Interviewer: A tyrosine sits among the isoleucines and valine of the loops at our site on ArsD, the arsenical resistance operon trans-acting repressor from Natranaerovirga. We begin with an 84-residue helical minibinder.

Target: MSKIKIDIFGIESYVLGKSCCGKTYCDKNTRTNKESYEEFLEFIGKMDIQDKVDINFIDIVKENLENYEEVKEELKEGAIIPLVYINGVLEFQEGIPSTKIYKKILDQWV

Starting binder: SRRRRRLRRLLRFLRRLFRFLRRFQGSEFYQQFKETLIEIIDYYIERINANEGSDDADYLYDDLRLILSVYARNFERLYARYNQ

Backbone model:
């Protein structure tokens, strides 16, 4: 009964530019990390899988980064927020690509 | 003291950071970015002051510098993509 854990690291108020990841049409309006996260939650809800995933947003300003050493190292190496971890593995960065994340979720279900 | 040295290093970093960011001051997002950056700094300064006299506060200086670098890096990428 293990849920797939999705941890998204970012800064809530940070403006994320337009994103084309996994989308047919690019939205020309900017989004904050929080807004992108909420769009992802809405997408997951439409796919009716919220009971099978454990989705968290971690604000790197508010959190103690000493508790997230791997994330801290990725940031030191130049990773671009938001960072998307799936079951402890960094899969995406610089966006929350809903469709691509969903495909990764399906791939991990057996 | 160690705390005084750390504060001086942080102030030098901040001075350089804001000088770098002035390159973008005509940008549509610059004021929001600057205000958010200042809020982050204020938040960490409050935490640093709350841990006055504690050796456990040293990592807060390093974490603040990392967070500000991450934030500035992401802003530079946003600016380049949005204003091209």
């Amino acid at each position: 009964m293990s849920k797939i854990k999705i941890d998204i690291f970012g800064i809530e108020s940070y403006v994320l530019g337009k994103s084309c990841c996994g989308k047919t049409y690019c939205d020309k309006n900017t989004r904050t990390n929080k807004e992108s996260y909420e769009e992802f939650l809405e997408f997951i809800g439409k796919m009716d899988i919220q009971d099978k995933v454990d989705i968290n947003f971690i604000d790197i300003v508010k959190e103690n980064l000493e508790n997230y050493e791997e994330v801290k190292e990725e940031l030191k190496e130049g990773a671009i927020i938001p960072l998307v971890y799936i079951n402890g593995v960094l899969e995406f960065q610089e966006g929350i690509p809903s469709t691509k994340i969903y495909k990764k979720i399906l791939d991990q279900w057996v | 003291s160690r705390r005084r040295r750390r504060l001086r290093r942080l102030l030098r970093f901040l001075r350089r950071l804001f000088r770098f960011l002035r390159r973008f001051q005509g940008s549509e997002f610059y004021q929001q970015f600057k205000e958010t950056l200042i809020e982050i700094i204020d938040y960490y300064i409050e935490r640093i002051n709350a841990n006055e006299g504690s050796d456990d506060a040293d990592y807060l200086y390093d974490d603040l510098r990392l967070i500000l670098s991450v934030y500035a890096r992401n802003f530079e990428r946003l600016y380049a993509r949005y204003n091209q």

How do they meet?

Designer: Every structure and outcome here is computed, not measured. That tyrosine is the target's Y14. The binder's third helix runs past it and across the target's I60, L75 and I81, while the second helix rests against target V61.

Interviewer: I'm thinking about V70I+R81Q for the binder. Worth it?

Designer: Not for binding; no change is expected, so the starting design remains the current lead. Isoleucine covers target L75 and I81 as valine does. Glutamine gives up a salt bridge to target E94 but meets G17 and hydrogen-bonds to the K18 backbone, perhaps an even trade.

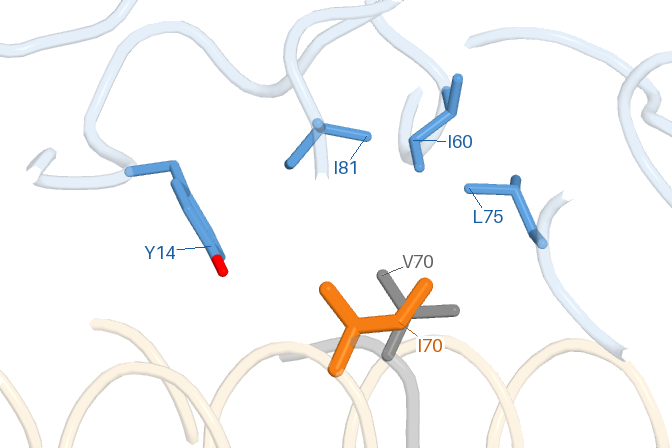
V70I, with the old side chain gray, the new one orange, and target Y14, I60, L75 and I81 blue. These views use one predicted model apiece and draw its polar contacts as dashes; the discussion ignores those that don't recur across predictions.

Interviewer: Tell me whether the V70G+F75I mutant gains or loses affinity.

Designer: It loses heavily in predicted affinity, with no reliable placement on the target. Glycine removes the side chain that covers target L75 and I81 and may loosen the helix, but F75I, beside target Y14, could share the blame.

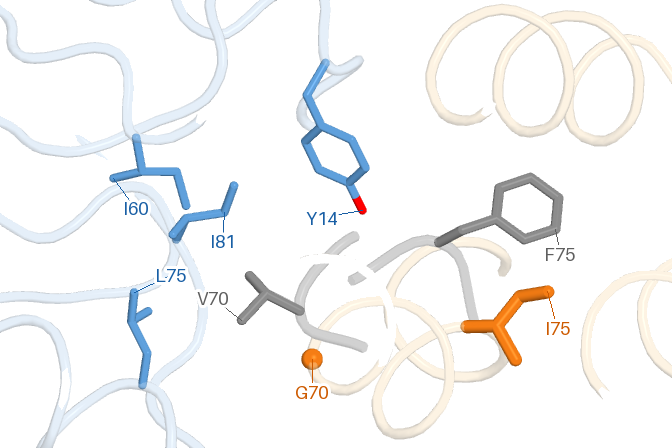
V70G+F75I laid onto the earlier design's pose, with target Y14, I60, L75 and I81.

Interviewer: Could R47E+R73K boost binding?

Designer: No, it is predicted to reduce it. Binder R73 hydrogen-bonds to the backbone of target L75 and A79 and lies against G78 and I80; lysine manages only a bond to the G78 backbone. Binder E47 loses a faint touch on target V61, and binder N74 lets go of target I81. Either edit may contribute.

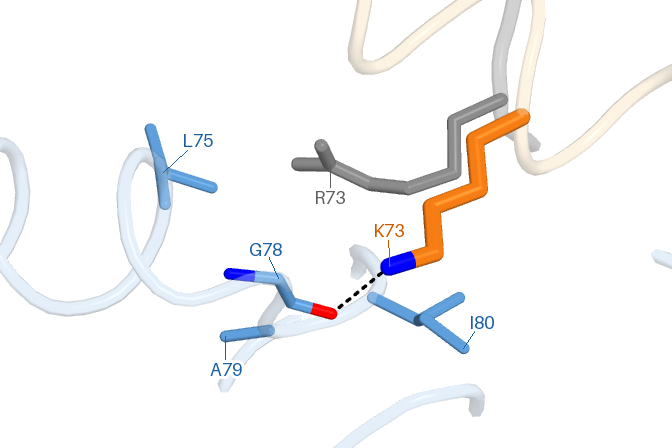
R73K beside target L75, G78, A79 and I80.

Interviewer: Is N74Q worth making?

Designer: Probably, yes. A gain in binding is predicted, and this becomes the current lead. Glutamine keeps the asparagine's contacts with target Y14 and I81, including the hydrogen bond to the I81 backbone, and also reaches I80. Its extra methylene seems to add packing while preserving the amide's role.

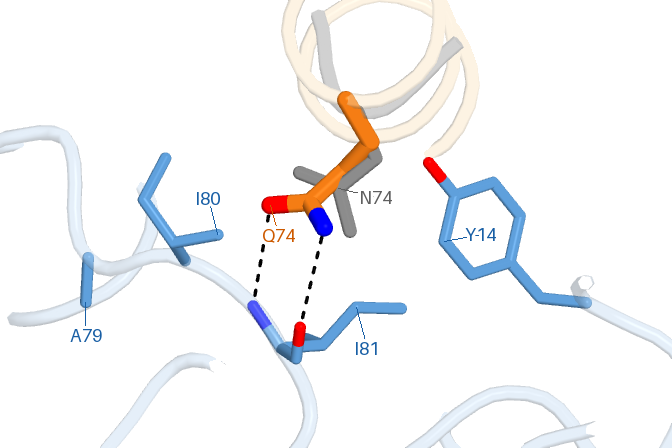
N74Q among target Y14, A79, I80 and I81.

Interviewer: Does T36V+Y82E gain or lose affinity?

Designer: Neither; predicted affinity is about the same, and the edits are not kept. Binder position 36 only grazes target S13 beforehand, and glutamate at 82 retains just a trace of the tyrosine's contact with target K18. Both look peripheral.

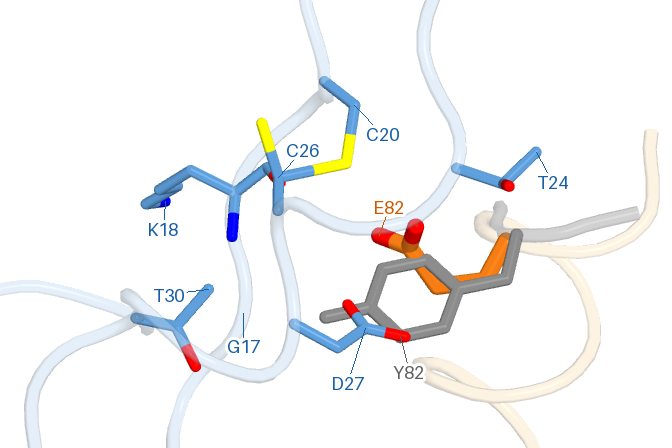
Y82E with nearby target residues, including G17, K18 and T30.

Interviewer: Could R73H strengthen binding?

Designer: No, a large drop is predicted. Histidine loses the bonds to the target's L75 and A79 backbone and only brushes I80, which binder Q74 also stops touching. This single edit suggests that arginine's reach and its several hydrogen-bond donors suit the backbone carbonyls where the target's helix ends.

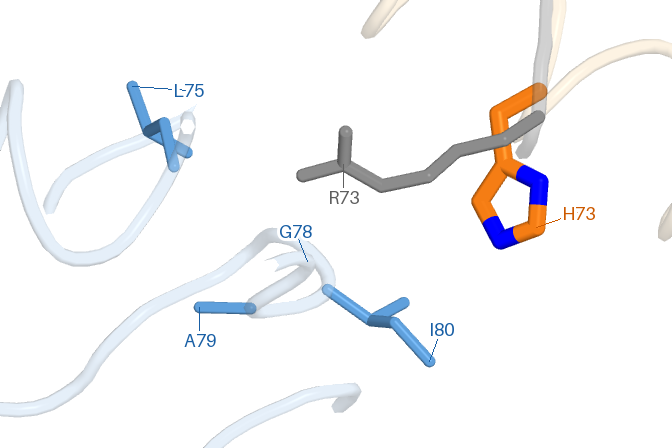
R73H with target L75, G78, A79 and I80.

Interviewer: How about R73P+L78F? Worth it?

Designer: Probably not; binding is predicted to fall sharply, and no dependable complex emerges. Proline removes the arginine side chain and probably disrupts the third helix. The effect of L78F, next to target G17, can't be separated out.

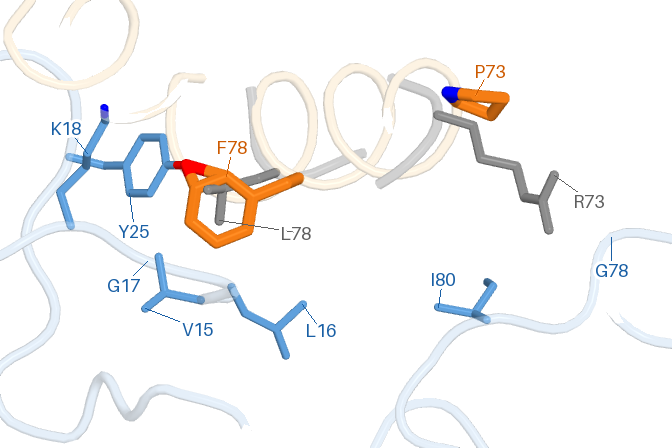
R73P+L78F with target residues including L16, G17, G78 and I80.

Interviewer: Tell me whether Y71L+Y82E gains or loses affinity.

Designer: It gains predicted affinity, and both edits join the current lead. Leucine touches target I11 as well as Y14, and binder I67 picks up target V61, although binder Q74 loses its bond to target Y14 and binder R77 leaves target I80. Glutamate again only skims target K18. Since Y82E also appears in a neutral pair, I suspect the smaller leucine fits this hydrophobic patch better, but no mutant isolates it.

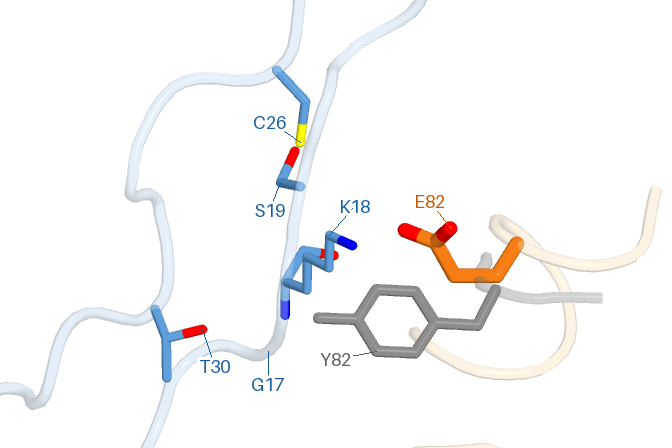
Y82E near target G17, K18, S19, C26 and T30.

Interviewer: Could I40Y+Q74M tighten binding?

Designer: No, it is expected to weaken it greatly. Methionine touches target Y14 and I81 but loses I80, and it has no amide to bond to the I81 backbone. Tyrosine still meets target V61, while its neighbour, binder Y44, loses packing there. Both the missing bond and crowding are plausible causes.

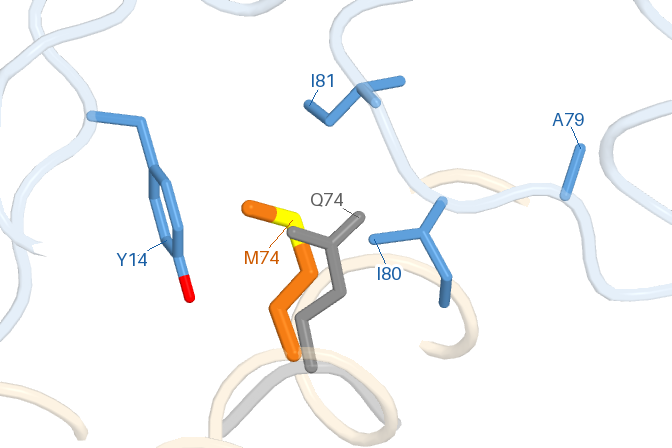
Q74M beside target Y14, A79, I80 and I81.

Interviewer: I'm considering Q32N+I40T. Worth it?

Designer: Not for binding; no change is expected. Asparagine hydrogen-bonds to the backbone of target S13 and V15, and threonine stays against V61. Meanwhile, binder Y44, Y59 and I67 each lose some packing, which may offset the new bonds. The current lead stands.

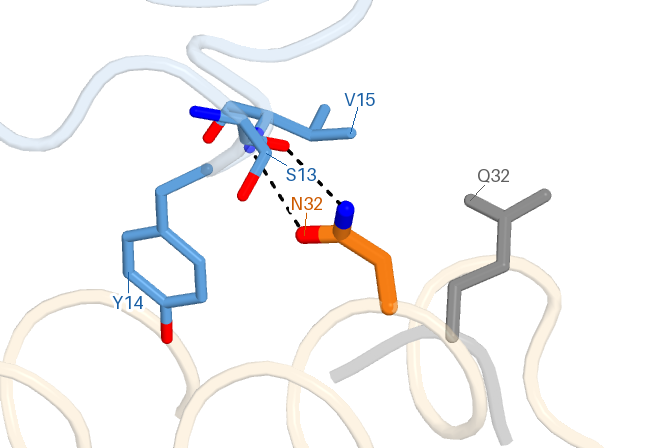
Q32N with target S13, Y14 and V15.

Interviewer: Does L71K gain or lose affinity?

Designer: It loses a great deal in the prediction, and the binder has no convincing position on the target. Lysine would put a charge where leucine nestles against target I11 and Y14, and burying it without a partner is probably costly.

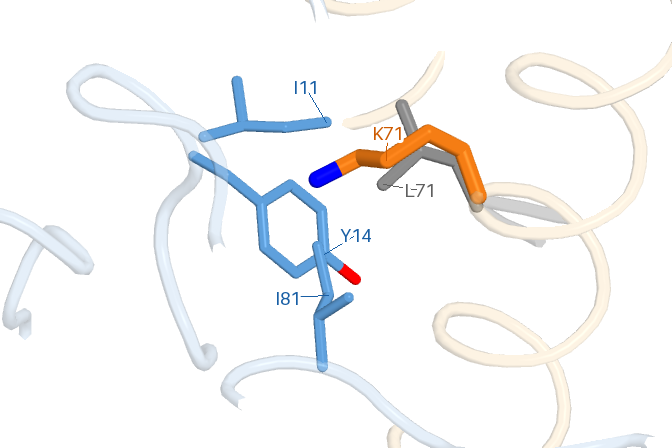
L71K laid onto the earlier design's pose, with target I11, Y14 and I81.

Interviewer: Could I40T+R47K boost binding?

Designer: No, predicted binding stays level, so neither edit carries forward. Threonine keeps contact with target V61, while lysine loses the arginine's hydrogen bond to that residue's backbone. Contacts from binder F75 to target Y14 and from binder R77 to target I80 may compensate.

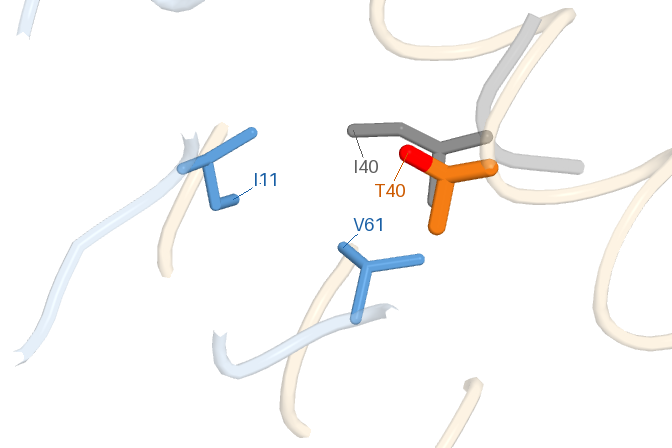
I40T beside target I11 and V61.

Interviewer: Is Q32N worth making alone?

Designer: Not for binding, which is expected to hold steady. Here the asparagine merely grazes target S19, and binder E28 gains a salt bridge to target K18. The backbone bonds seen with Q32N+I40T don't recur, so they look incidental.

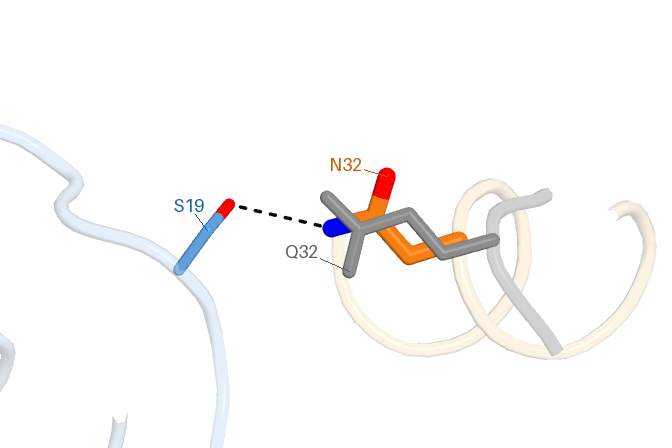
Q32N near target S19.

Interviewer: Tell me whether D63H gains or loses affinity.

Designer: It loses predicted affinity. The aspartate sits near the like-charged target E66 but forms a salt bridge with K72. Histidine removes both interactions and bonds to the target's I60 backbone, while binder L66 slips off target K72 and L75. The bridge and neighbouring packing seem to outweigh the repulsion.

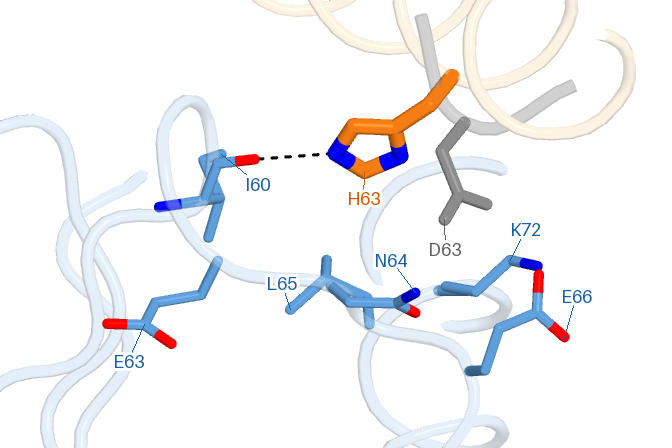
D63H with target residues including I60, L65, E66 and K72.

Interviewer: Could L64Y improve binding?

Designer: No, weaker binding is predicted. The leucine, on the third helix, has no stable target contact, and tyrosine adds a hydrogen bond to the target's V61 backbone. The contacts don't explain the decline.

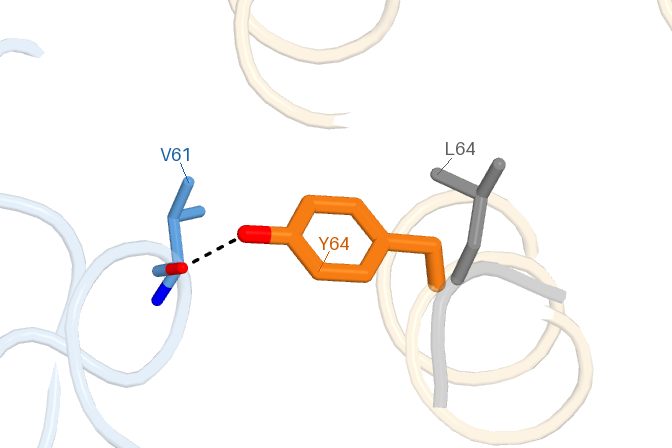
L64Y beside target V61.

Interviewer: What about Q32N+G53S? Worth it?

Designer: Not for binding; no change is expected. Neither position 32 in the binder's second helix nor 53 in its loop holds a lasting target contact, before or after. Binder R77 regains target I80 without evident benefit.

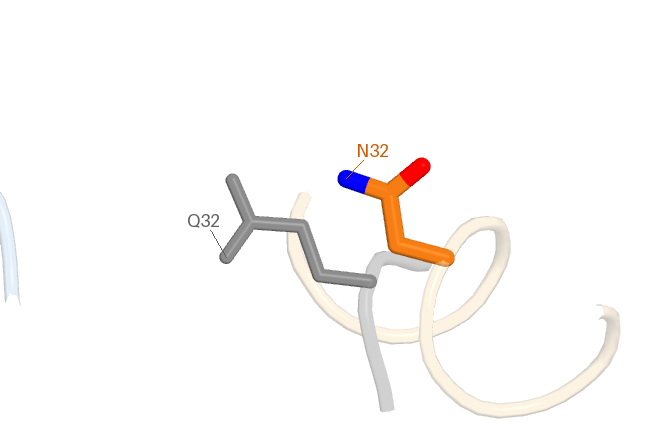
Q32N, with no target residue close enough to draw.

Interviewer: Does R47K alone gain or lose affinity?

Designer: Neither; computed affinity is essentially unchanged. Lysine gives up the hydrogen bond to the target's V61 backbone and hardly reaches that residue, so this bond appears dispensable.

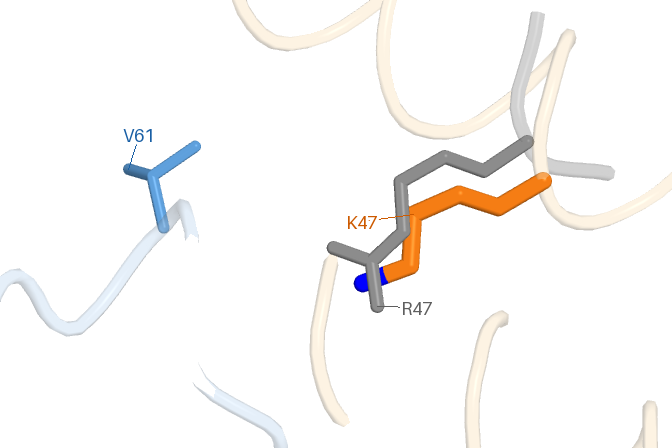
R47K next to target V61.

Interviewer: Could R77Y boost binding?

Designer: No, it is predicted to reduce it. Tyrosine replaces the salt bridge to target E94 with a hydrogen bond, and binder R73 loses its hold on target A79 and I80. A positive charge seems to suit that glutamate better, and the disturbance one helical turn away may add to the cost.

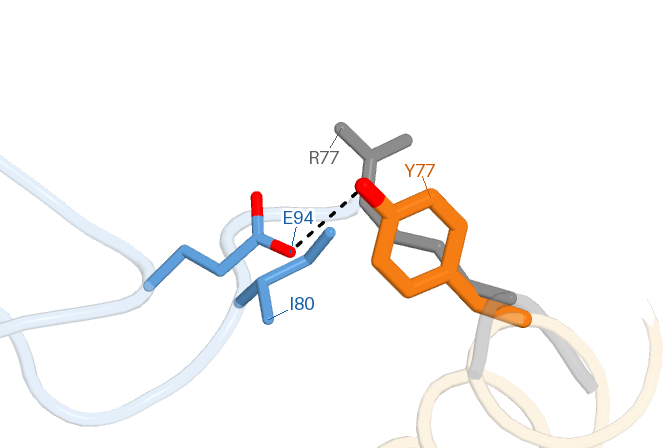
R77Y with target I80 and E94.

Interviewer: I'm thinking about I40T by itself. Worth it?

Designer: Not for binding; the prediction is about the same, and the current lead stays. Threonine is branched like isoleucine and still rests on target V61, which seems sufficient. Binder F29, F75 and R77 gain contacts, while binder Y59 loses target N64.

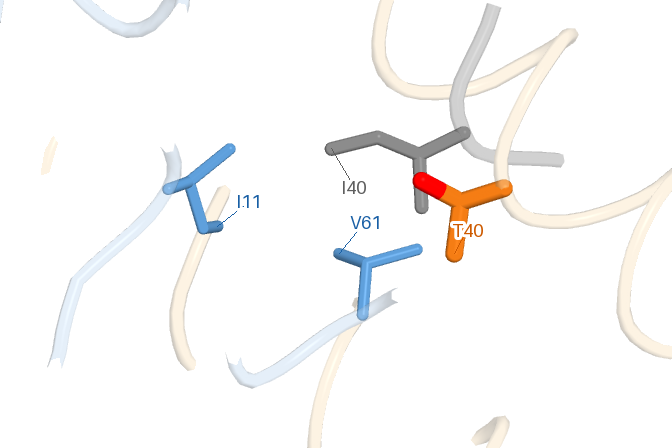
I40T with target I11 and V61.

Interviewer: Which design comes out best overall?

Designer: The current lead, carrying Y71L+N74Q+Y82E. It is predicted to bind far better than the start, with a confidently modelled interface.

Final binder: SRRRRRLRRLLRFLRRLFRFLRRFQGSEFYQQFKETLIEIIDYYIERINANEGSDDADYLYDDLRLILSVLARQFERLYARENQ

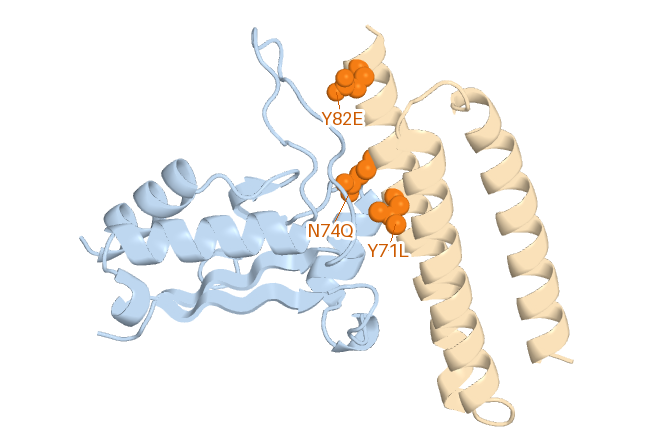
The whole final complex, with the target pale blue, the binder pale orange, and the Y71L, N74Q and Y82E side chains as orange spheres.

Interviewer: So what does this target want from a binder?

Designer: The predictions favor a helix that combines hydrophobic packing with hydrogen bonds to the target's exposed backbone. The clearest preferences are arginine at binder position 73, reaching target L75 and A79, and glutamine at 74, bonding to target I81 while lying against I80. Alongside them, binder L66, I67, V70 and L71 form a nonpolar strip over the target's I11, Y14, I60, L75 and I81. Valine or isoleucine appears to serve at 70, and leucine at 71.

They also favor complementary charges flanking that core: binder D63 for target K72, and binder R77 for target E94. The second helix looks more forgiving, accepting asparagine at 32, threonine at 40 and lysine at 47.

They disfavor shortening the binder's R73, putting lysine at 71, trading the salt bridges at 63 or 77 for hydrogen bonds, and placing tyrosine at 64. Glycine at 70, proline at 73 and I40Y+Q74M also look risky, though that evidence comes from paired edits. An added hydrogen bond does not by itself improve predicted binding; the favored design extends its packing while keeping the backbone bonds made by the side chains at 73 and 74.